A lysine of the target lies in the middle of the site, a charged residue amid helical surfaces rich in leucine and valine. The target is an HTH hxlR-type domain-containing protein from Actinomycetes, and the binder is a 65-residue minibinder. All structures here are models, and every verdict on binding is a prediction scored from them, never a measurement.

Target sequence: MGLVRDVLARVGDKWTVLVITTLGDGPLRFTALHERIAGVSQRMLSQTLRSLTRDGLITRTAYAEVPPRVEYELTPLGRSLSDTVTHVVRWVQAHQIEIVHNREVFDGAGSAAP

Starting binder sequence: MSEKEKELFETIEQMMIALAKVVEALQAGDKEAYAINLRIFDELEKRAWELLREVEEEEAEEANQ

The two are predicted to dock like this:
């Protein structure tokens, strides 16, 4: 069960999933992430970004501007996870659509003959 | 597999479905679906942690028998 506990901790961190998904279109500043992810507090977003950086899923880049511009970006590992989440989302959509259709066919046919 | 283990895996499956719907709603800008599915996810997560604790207790008791 140690592996299940680790998996639950990862999928239960909804803000991690939402951050990596949101960064899928390219680098973003903290304020842009906060604006796009409804319901996340600034404290929680900061904690999530620190955790993702520690895990090597994102990088923080400070650009030499006046004032300095800081952006967060997926690493190759982070992009791999973002792609995996995308595949799961697509599977869920296809799965639910197909089940609804199969139920309609089954119910319309009267459960096949006795 | 115990009844609690079955319920745990079913709950985790439902969590993944709810989270996928949150992600989809976020990408579509559907604020209502986002809020509904985020609440569902939060409730399922809470239940999953309860179930995991119970399953771990069952396994520890069996190992001591």
């Amino acid at each position: 069960m140690g592996l299940v506990r680790d998996v639950l901790a990862r999928v239960g961190d909804k803000w991690t999933v939402l951050v990596i998904t949101t960064l899928g279109d390219g680098p973003l500043r903290f304020t842009a992430l906060h604006e796009r992810i409804a319901g996340v507090s600034q404290r929680m977003l900061s904690q999530t970004l620190r955790s993702l950086t520690r895990d090597g899923l994102i990088t923080r880049t400070a650009y030499a501007e006046v004032p300095p511009r800081v952006e967060y970006e997926l690493t190759p590992l982070g992009r791999s996870l973002s792609d995996t989440v995308t595949h799961v989302v697509r599977w869920v959509q296809a799965h639910q659509i197909e089940i609804v259709h199969n139920r309609e066919v089954f119910d319309g046919a009267g459960s096949a003959a006795p | 597999m115990s009844e609690k283990e079955k319920e745990l895996f079913e709950t985790i499956e439902q969590m993944m479905i709810a989270l996928a719907k949150v992600v989809e709603a976020l990408q579509a800008g559907d604020k209502e679906a986002y809020a509904i599915n985020l609440r569902i996810f939060d409730e399922l997560e809470k239940r999953a942690w309860e179930l995991l604790r119970e399953v771990e207790e069952e396994e520890a008791e069996e190992a001591n028998q």

Initially, binder helix 1 runs from target Met1 and Val4 past Leu18 to Val89 and Val92. Helix 2 runs back from target Ala38 past that lysine, Lys14, to Leu8 and Arg5. The starting design is the first lead.

## Trial 1

Binder glutamate 5 to methionine and glutamine 14 to aspartate, both in helix 1, improve predicted binding. Met5 rests against target Met1 as the glutamate did, and a nonpolar side chain plausibly suits that neighbor better. Neither residue at position 14 makes a steady contact in these models, and the contributions cannot be separated. This design becomes the current lead.

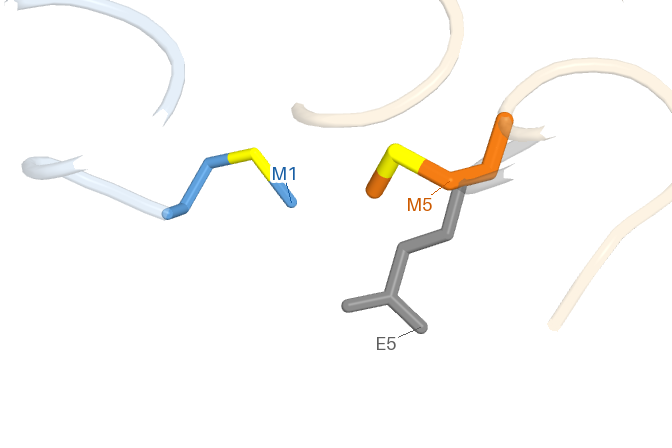
Binder glutamate 5 to methionine beside target Met1, with the old side chain gray, the new one orange and target residues blue. Each close-up shows one of several predicted models, with close polar atoms joined by dashes; only those that persist from model to model count as bonds in the text.

## Trial 2

With binder tyrosine 34 to methionine and aspartate 42 to tryptophan, both in helix 2, predicted affinity is far lower. No reliable bound arrangement emerges. In the current lead, Tyr34 lies against target Leu18 and Ala38 and hydrogen-bonds to the Ala38 backbone, while Asp42 forms a salt bridge with target Lys14. The replacements lack the hydroxyl and the charge, which may explain the result.

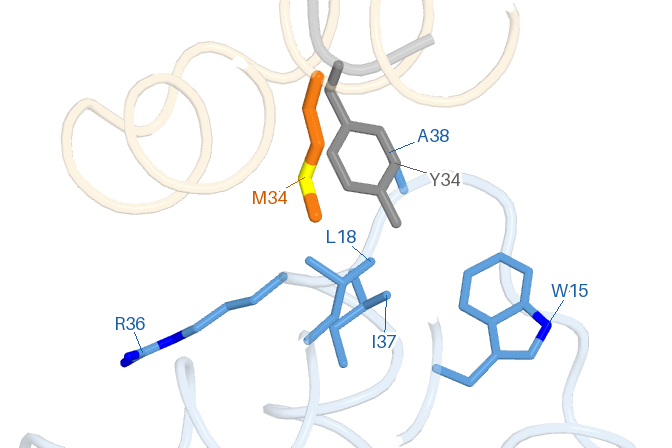
Binder tyrosine 34 to methionine near target Leu18, Ile37 and Ala38.

## Trial 3

Binder leucine 8 to methionine and phenylalanine 41 to tryptophan reduce predicted binding. Met8 gains packing against target Met1 and Val4. In helix 2, Trp41 keeps target Lys14 and hydrogen-bonds to the Val11 backbone, but gives up Gly12. Binder Leu19 also loses target Lys14, and Val23 and Gln27 lose Thr21, suggesting that the larger ring disturbs the seating of helix 1.

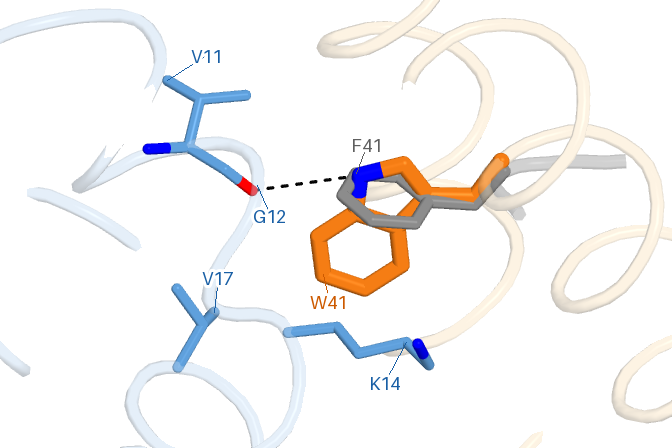
Binder phenylalanine 41 to tryptophan near target Val11, Gly12 and Lys14.

## Trial 4

Binder glutamine 27 to histidine and leucine 52 to methionine leave predicted binding essentially unchanged. His27, in helix 1, adds a hydrogen bond to target Thr21. Met52, in helix 2, reaches target Val4 and Leu8 as well as Met1 and Arg5, while binder Met5 loses its contact with Met1. The added contacts bring no net gain, and neither substitution is kept.

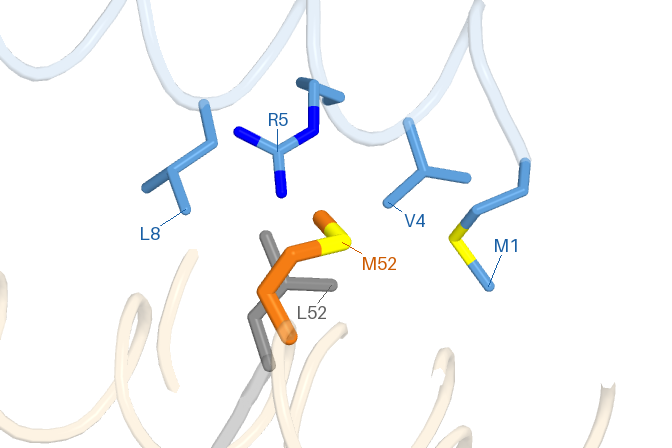
Binder leucine 52 to methionine near target Met1, Val4, Arg5 and Leu8.

## Trial 5

The design with binder isoleucine 17 to leucine and tyrosine 34 to methionine is inferior by the score. Leu17, in helix 1, sits more firmly on target Val92. Met34 retains target Leu18 and Ala38 and adds Ile37, but loses the backbone hydrogen bond. Nonpolar contact may not make up for that bond, even though binder Asp14 now forms a salt bridge with target Arg103.

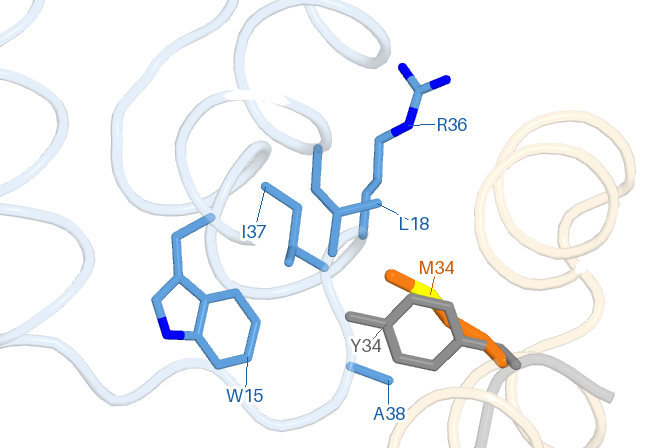
Binder tyrosine 34 to methionine beside target Leu18, Ile37 and Ala38.

## Trial 6

Predicted affinity is higher with binder methionine 16 to isoleucine and lysine 21 to asparagine, both in helix 1. Ile16, like the methionine, only grazes target Val11. Whereas Lys21 merely brushed target Gln96, Asn21 hydrogen-bonds to Gln93 and Gln96. An amide can both donate and accept hydrogen bonds, making this the likelier source of the gain, though it is not isolated. Both substitutions enter the current lead.

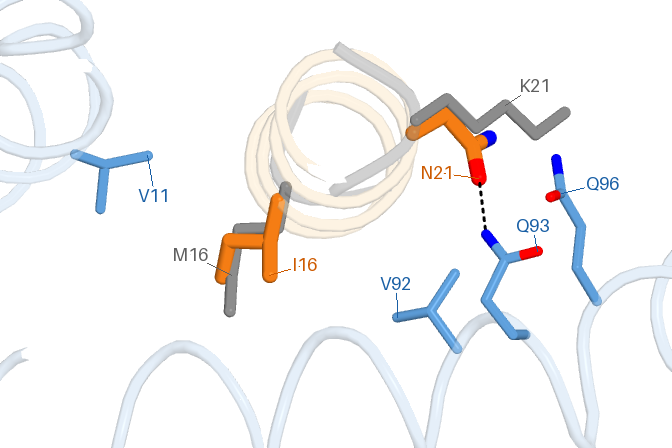
Binder lysine 21 to asparagine and methionine 16 to isoleucine near target Val11, Gln93 and Gln96.

## Trial 7

Binder glutamate 24 to proline and phenylalanine 41 to isoleucine lower predicted affinity. Position 24 trades target Gln93 for Val89, and proline, lacking a backbone NH, may strain helix 1. Ile41 keeps target Lys14 but loses Gly12. A glycine leaves the backbone exposed, and a flat ring probably covers it better than a short branched chain.

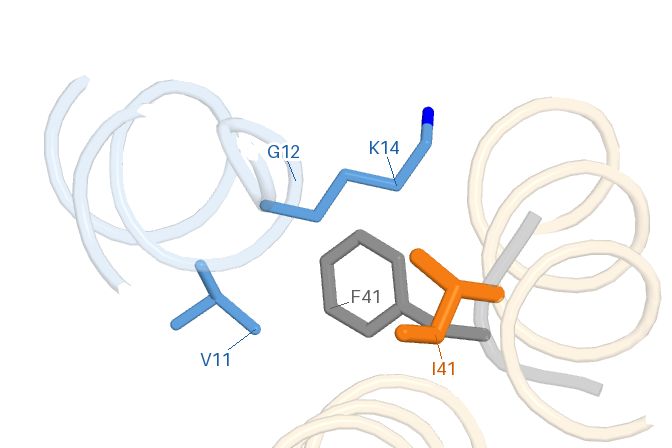
Binder phenylalanine 41 to isoleucine near target Val11, Gly12 and Lys14.

## Trial 8

Predicted binding is greatly reduced by binder leucine 26 to valine, tyrosine 34 to glutamine and glutamate 56 to leucine. The models settle on no trustworthy complex. Leu26 had only marginal contacts, so the likelier costs are the ring of Tyr34 against target Leu18 and the salt bridge from Glu56, late in helix 2, to target Arg5.

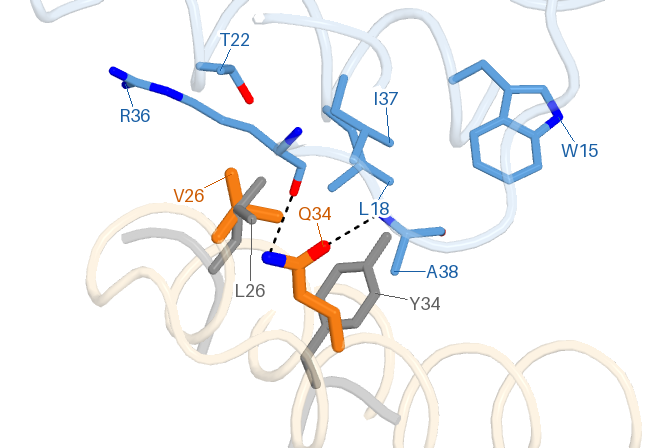
Binder tyrosine 34 to glutamine and leucine 26 to valine near target Leu18, Thr22, Arg36 and Ala38.

## Trial 9

With binder isoleucine 17 to leucine and phenylalanine 41 to valine, predicted affinity is lower. Leu17 again settles onto target Val92, but Val41 loses Gly12 and scarcely reaches Lys14. The missing ring is the more evident cost, although Leu17 has appeared only in inferior designs and may contribute.

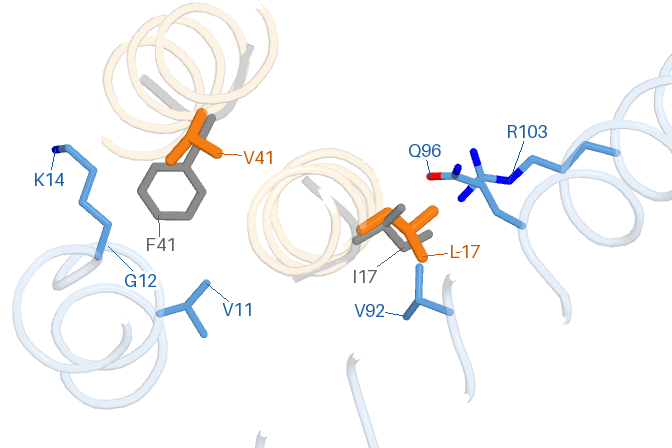
Binder isoleucine 17 to leucine and phenylalanine 41 to valine near target Gly12, Lys14 and Val92.

## Trial 10

Binder aspartate 14 to glutamine, alanine 20 to aspartate and valine 23 to isoleucine, all in helix 1, give a design far inferior by the score. Gln14 loses the salt bridge that Asp14 makes with target Arg103 in the current lead. Asp20 hydrogen-bonds to target Gln93 but loses Val92 and puts a charge against nonpolar Val89, which is probably costly. Ile23 loses the close fit of valine to target Thr21 and Val89. Any of these could contribute.

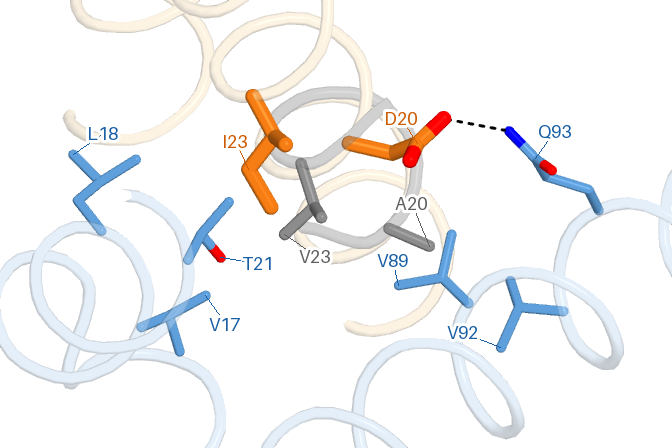
Binder valine 23 to isoleucine and alanine 20 to aspartate near target Thr21, Val89, Val92 and Gln93.

## Trial 11

Binder leucine 8 to methionine and phenylalanine 41 to serine sharply reduce predicted binding. Met8 lies closer against target Val4, but Ser41 loses Gly12 and makes only glancing contact with Lys14. Binder Leu19 also loses target Val17. A small polar residue probably leaves the center of the interface underfilled, though Met8 cannot be excluded as a cause.

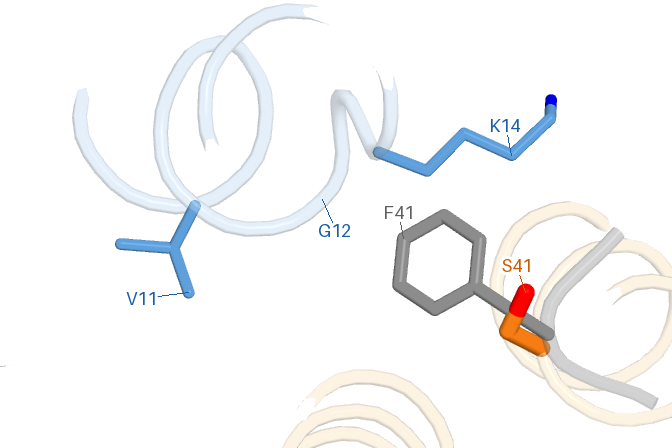
Binder phenylalanine 41 to serine near target Val11, Gly12 and Lys14.

## Trial 12

Predicted affinity is about the same with binder leucine 26 to arginine and glutamine 27 to threonine. Arg26 lies against target Thr22 and hydrogen-bonds to it, where leucine only skimmed the surface. Thr27 gives up a faint contact with target Thr21. This end of helix 1 appears tolerant, and the current lead stands.

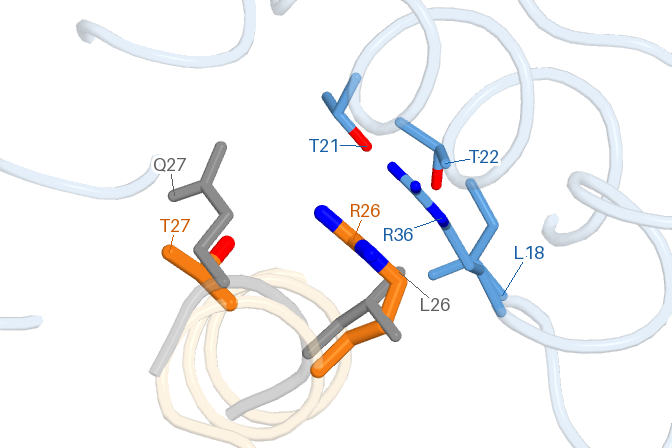
Binder leucine 26 to arginine and glutamine 27 to threonine near target Thr21 and Thr22.

## Trial 13

Binder phenylalanine 9 to leucine, glutamate 24 to methionine and asparagine 37 to tyrosine give a design superior by the score. Met24 keeps target Gln93 and adds Val89, plausibly extending the nonpolar patch beside binder Ala20, although binder Asn21 loses its bond to Gln93. Leu9 drops a slight contact with target Val4, and Tyr37, in helix 2, makes no steady contact. Met24 offers the clearest explanation but is not tested alone. All three pass into the current lead.

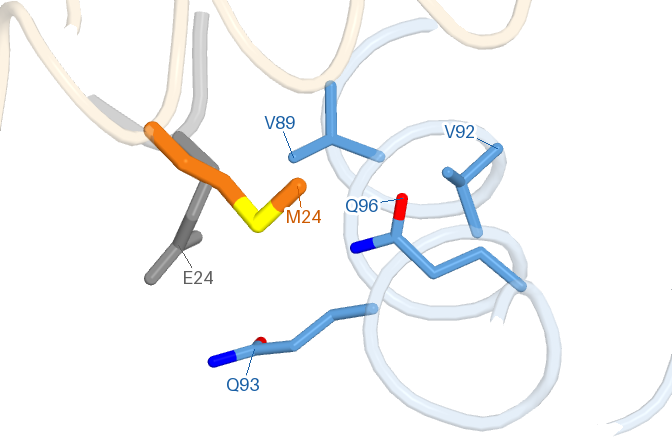
Binder glutamate 24 to methionine near target Val89 and Gln93.

## Trial 14

Binder lysine 6 to arginine and glutamine 27 to lysine make no appreciable difference to predicted binding. Position 6, early in helix 1, has no steady target contact either way, and Lys27 only brushes target Thr21. Neither is retained.

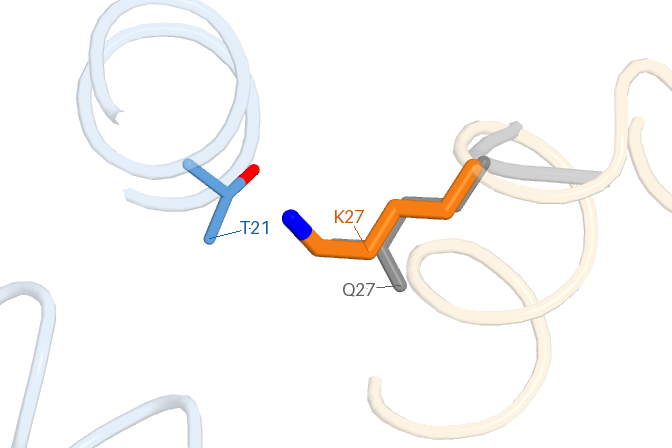
Binder glutamine 27 to lysine beside target Thr21.

## Trial 15

With binder glutamine 27 to lysine and isoleucine 36 to threonine, predicted binding is effectively unchanged. Lys27 again grazes target Thr21, and position 36, in helix 2, makes no lasting contact before or after. The current lead remains.

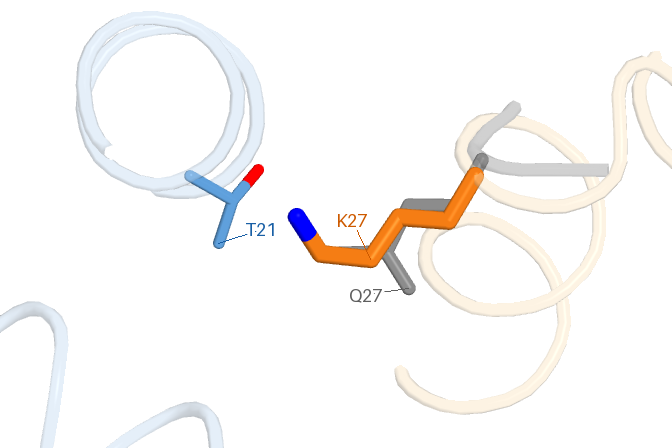
Binder glutamine 27 to lysine near target Thr21.

## Trial 16

Predicted affinity is lower for binder valine 23 to alanine and tryptophan 49 to tyrosine. Ala23 barely reaches target Thr21 and Val89, against which valine fitted closely. Tyr49, in helix 2, keeps target Leu8 but loses Arg5 and Ala9. Both side chains shrink, so lost surface coverage is a reasonable explanation.

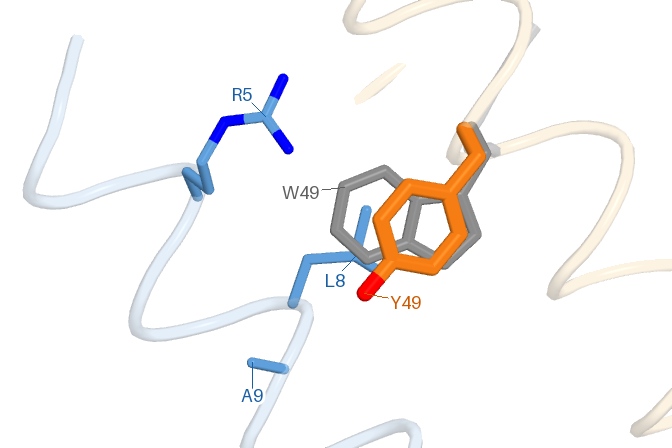
Binder tryptophan 49 to tyrosine near target Arg5, Leu8 and Ala9.

## Trial 17

Binder glutamate 7 to glutamine, glutamine 27 to lysine and glutamate 45 to asparagine score about level with the current lead. Position 7 has no steady target contact, and Lys27 skims target Thr21 and Thr86. Position 45, in helix 2, exchanges light contact with target Gly12 and Lys14 for equally light contact with Leu8 and Gly12. None is carried forward.

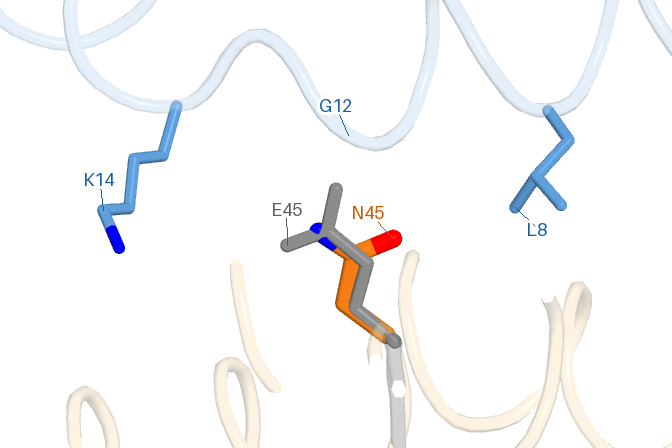
Binder glutamate 45 to asparagine near target Leu8, Gly12 and Lys14.

## Trial 18

Binder aspartate 14 to histidine, tyrosine 34 to phenylalanine and glutamate 45 to tyrosine make predicted affinity much lower. His14 loses the salt bridge to target Arg103. Phe34 preserves packing against target Leu18 and Ala38 but has no hydroxyl for the backbone bond. Tyr45 gains packing on target Leu8 and Gly12, while binder Met15 loses target Val11. The lost polar interactions are plausible causes, though crowding by Tyr45 is also possible.

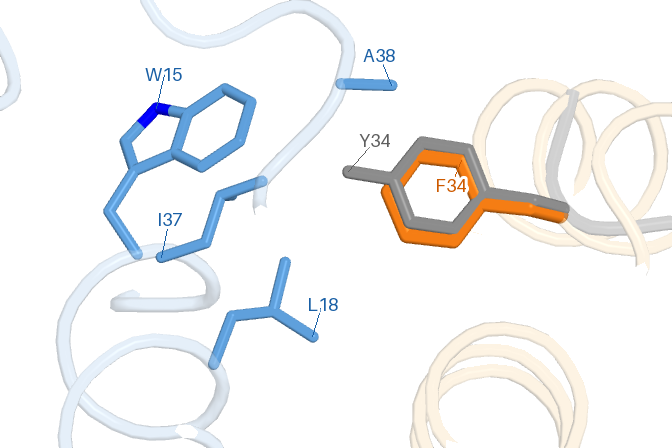
Binder tyrosine 34 to phenylalanine near target Leu18 and Ala38.

## Trial 19

With binder isoleucine 17 to valine and alanine 20 to phenylalanine, predicted binding is strongly reduced. Both positions lose target Val92, and Phe20 instead lies against Val85, Val88 and Val89. Binder Tyr34 also loses target Leu18, suggesting that the bulky ring displaces the binder.

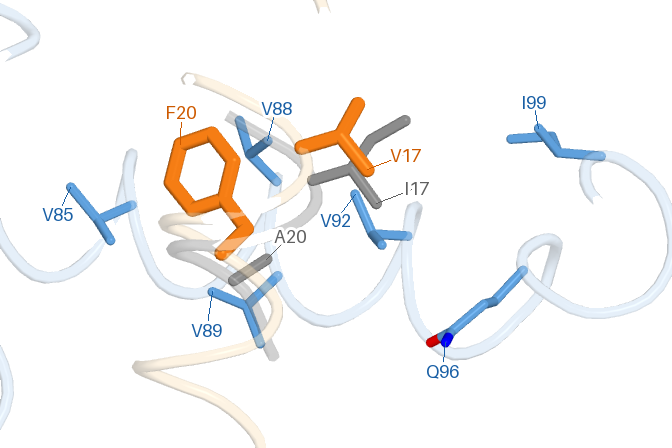
Binder alanine 20 to phenylalanine and isoleucine 17 to valine near target Val85, Val88, Val89 and Val92.

## Final design and site preferences

The best design comes from trial 13 and carries Met5, Leu9, Asp14, Ile16, Asn21, Met24 and Tyr37. Its predicted affinity is far higher than that of the start, and its interface is modeled with confidence.

Final binder sequence: MSEKMKELLETIEDMIIALANVVMALQAGDKEAYAIYLRIFDELEKRAWELLREVEEEEAEEANQ

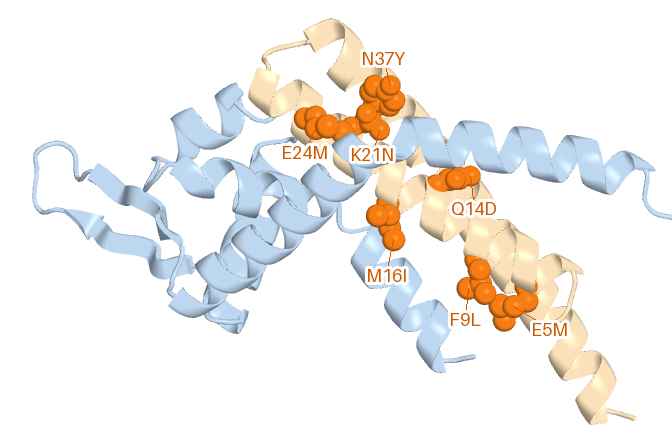
The final complex, with the target pale blue, the binder pale orange and side chains that differ from the start as orange spheres.

Because substitutions were tested in groups, preferences at single positions are inferences. On binder helix 2, the predictions favor Tyr34, with its ring on target Leu18 and its hydrogen bond to the Ala38 backbone. They also favor Phe41 over target Gly12 and Lys14, and the broad ring of Trp49 across Arg5, Leu8 and Ala9. Acidic binder residues 14, 42 and 56 complement target Arg103, Lys14 and Arg5, respectively.

On helix 1, the predictions favor closely sized nonpolar residues, with Ile17, Ala20, Val23 and Met24 along the target surface formed by Thr21, Val89 and Val92, and an amide at 21 facing target Gln96. Binder Met15 and Leu19, never varied, cover target Leu8, Val11 and Val17. Position 27 and the noncontacting positions 6, 7 and 36 appear tolerant. The predictions disfavor bulk or charge at 20, proline at 24, either larger or smaller residues at 23 and 41, and loss of the hydroxyl at 34 or of the salt bridges.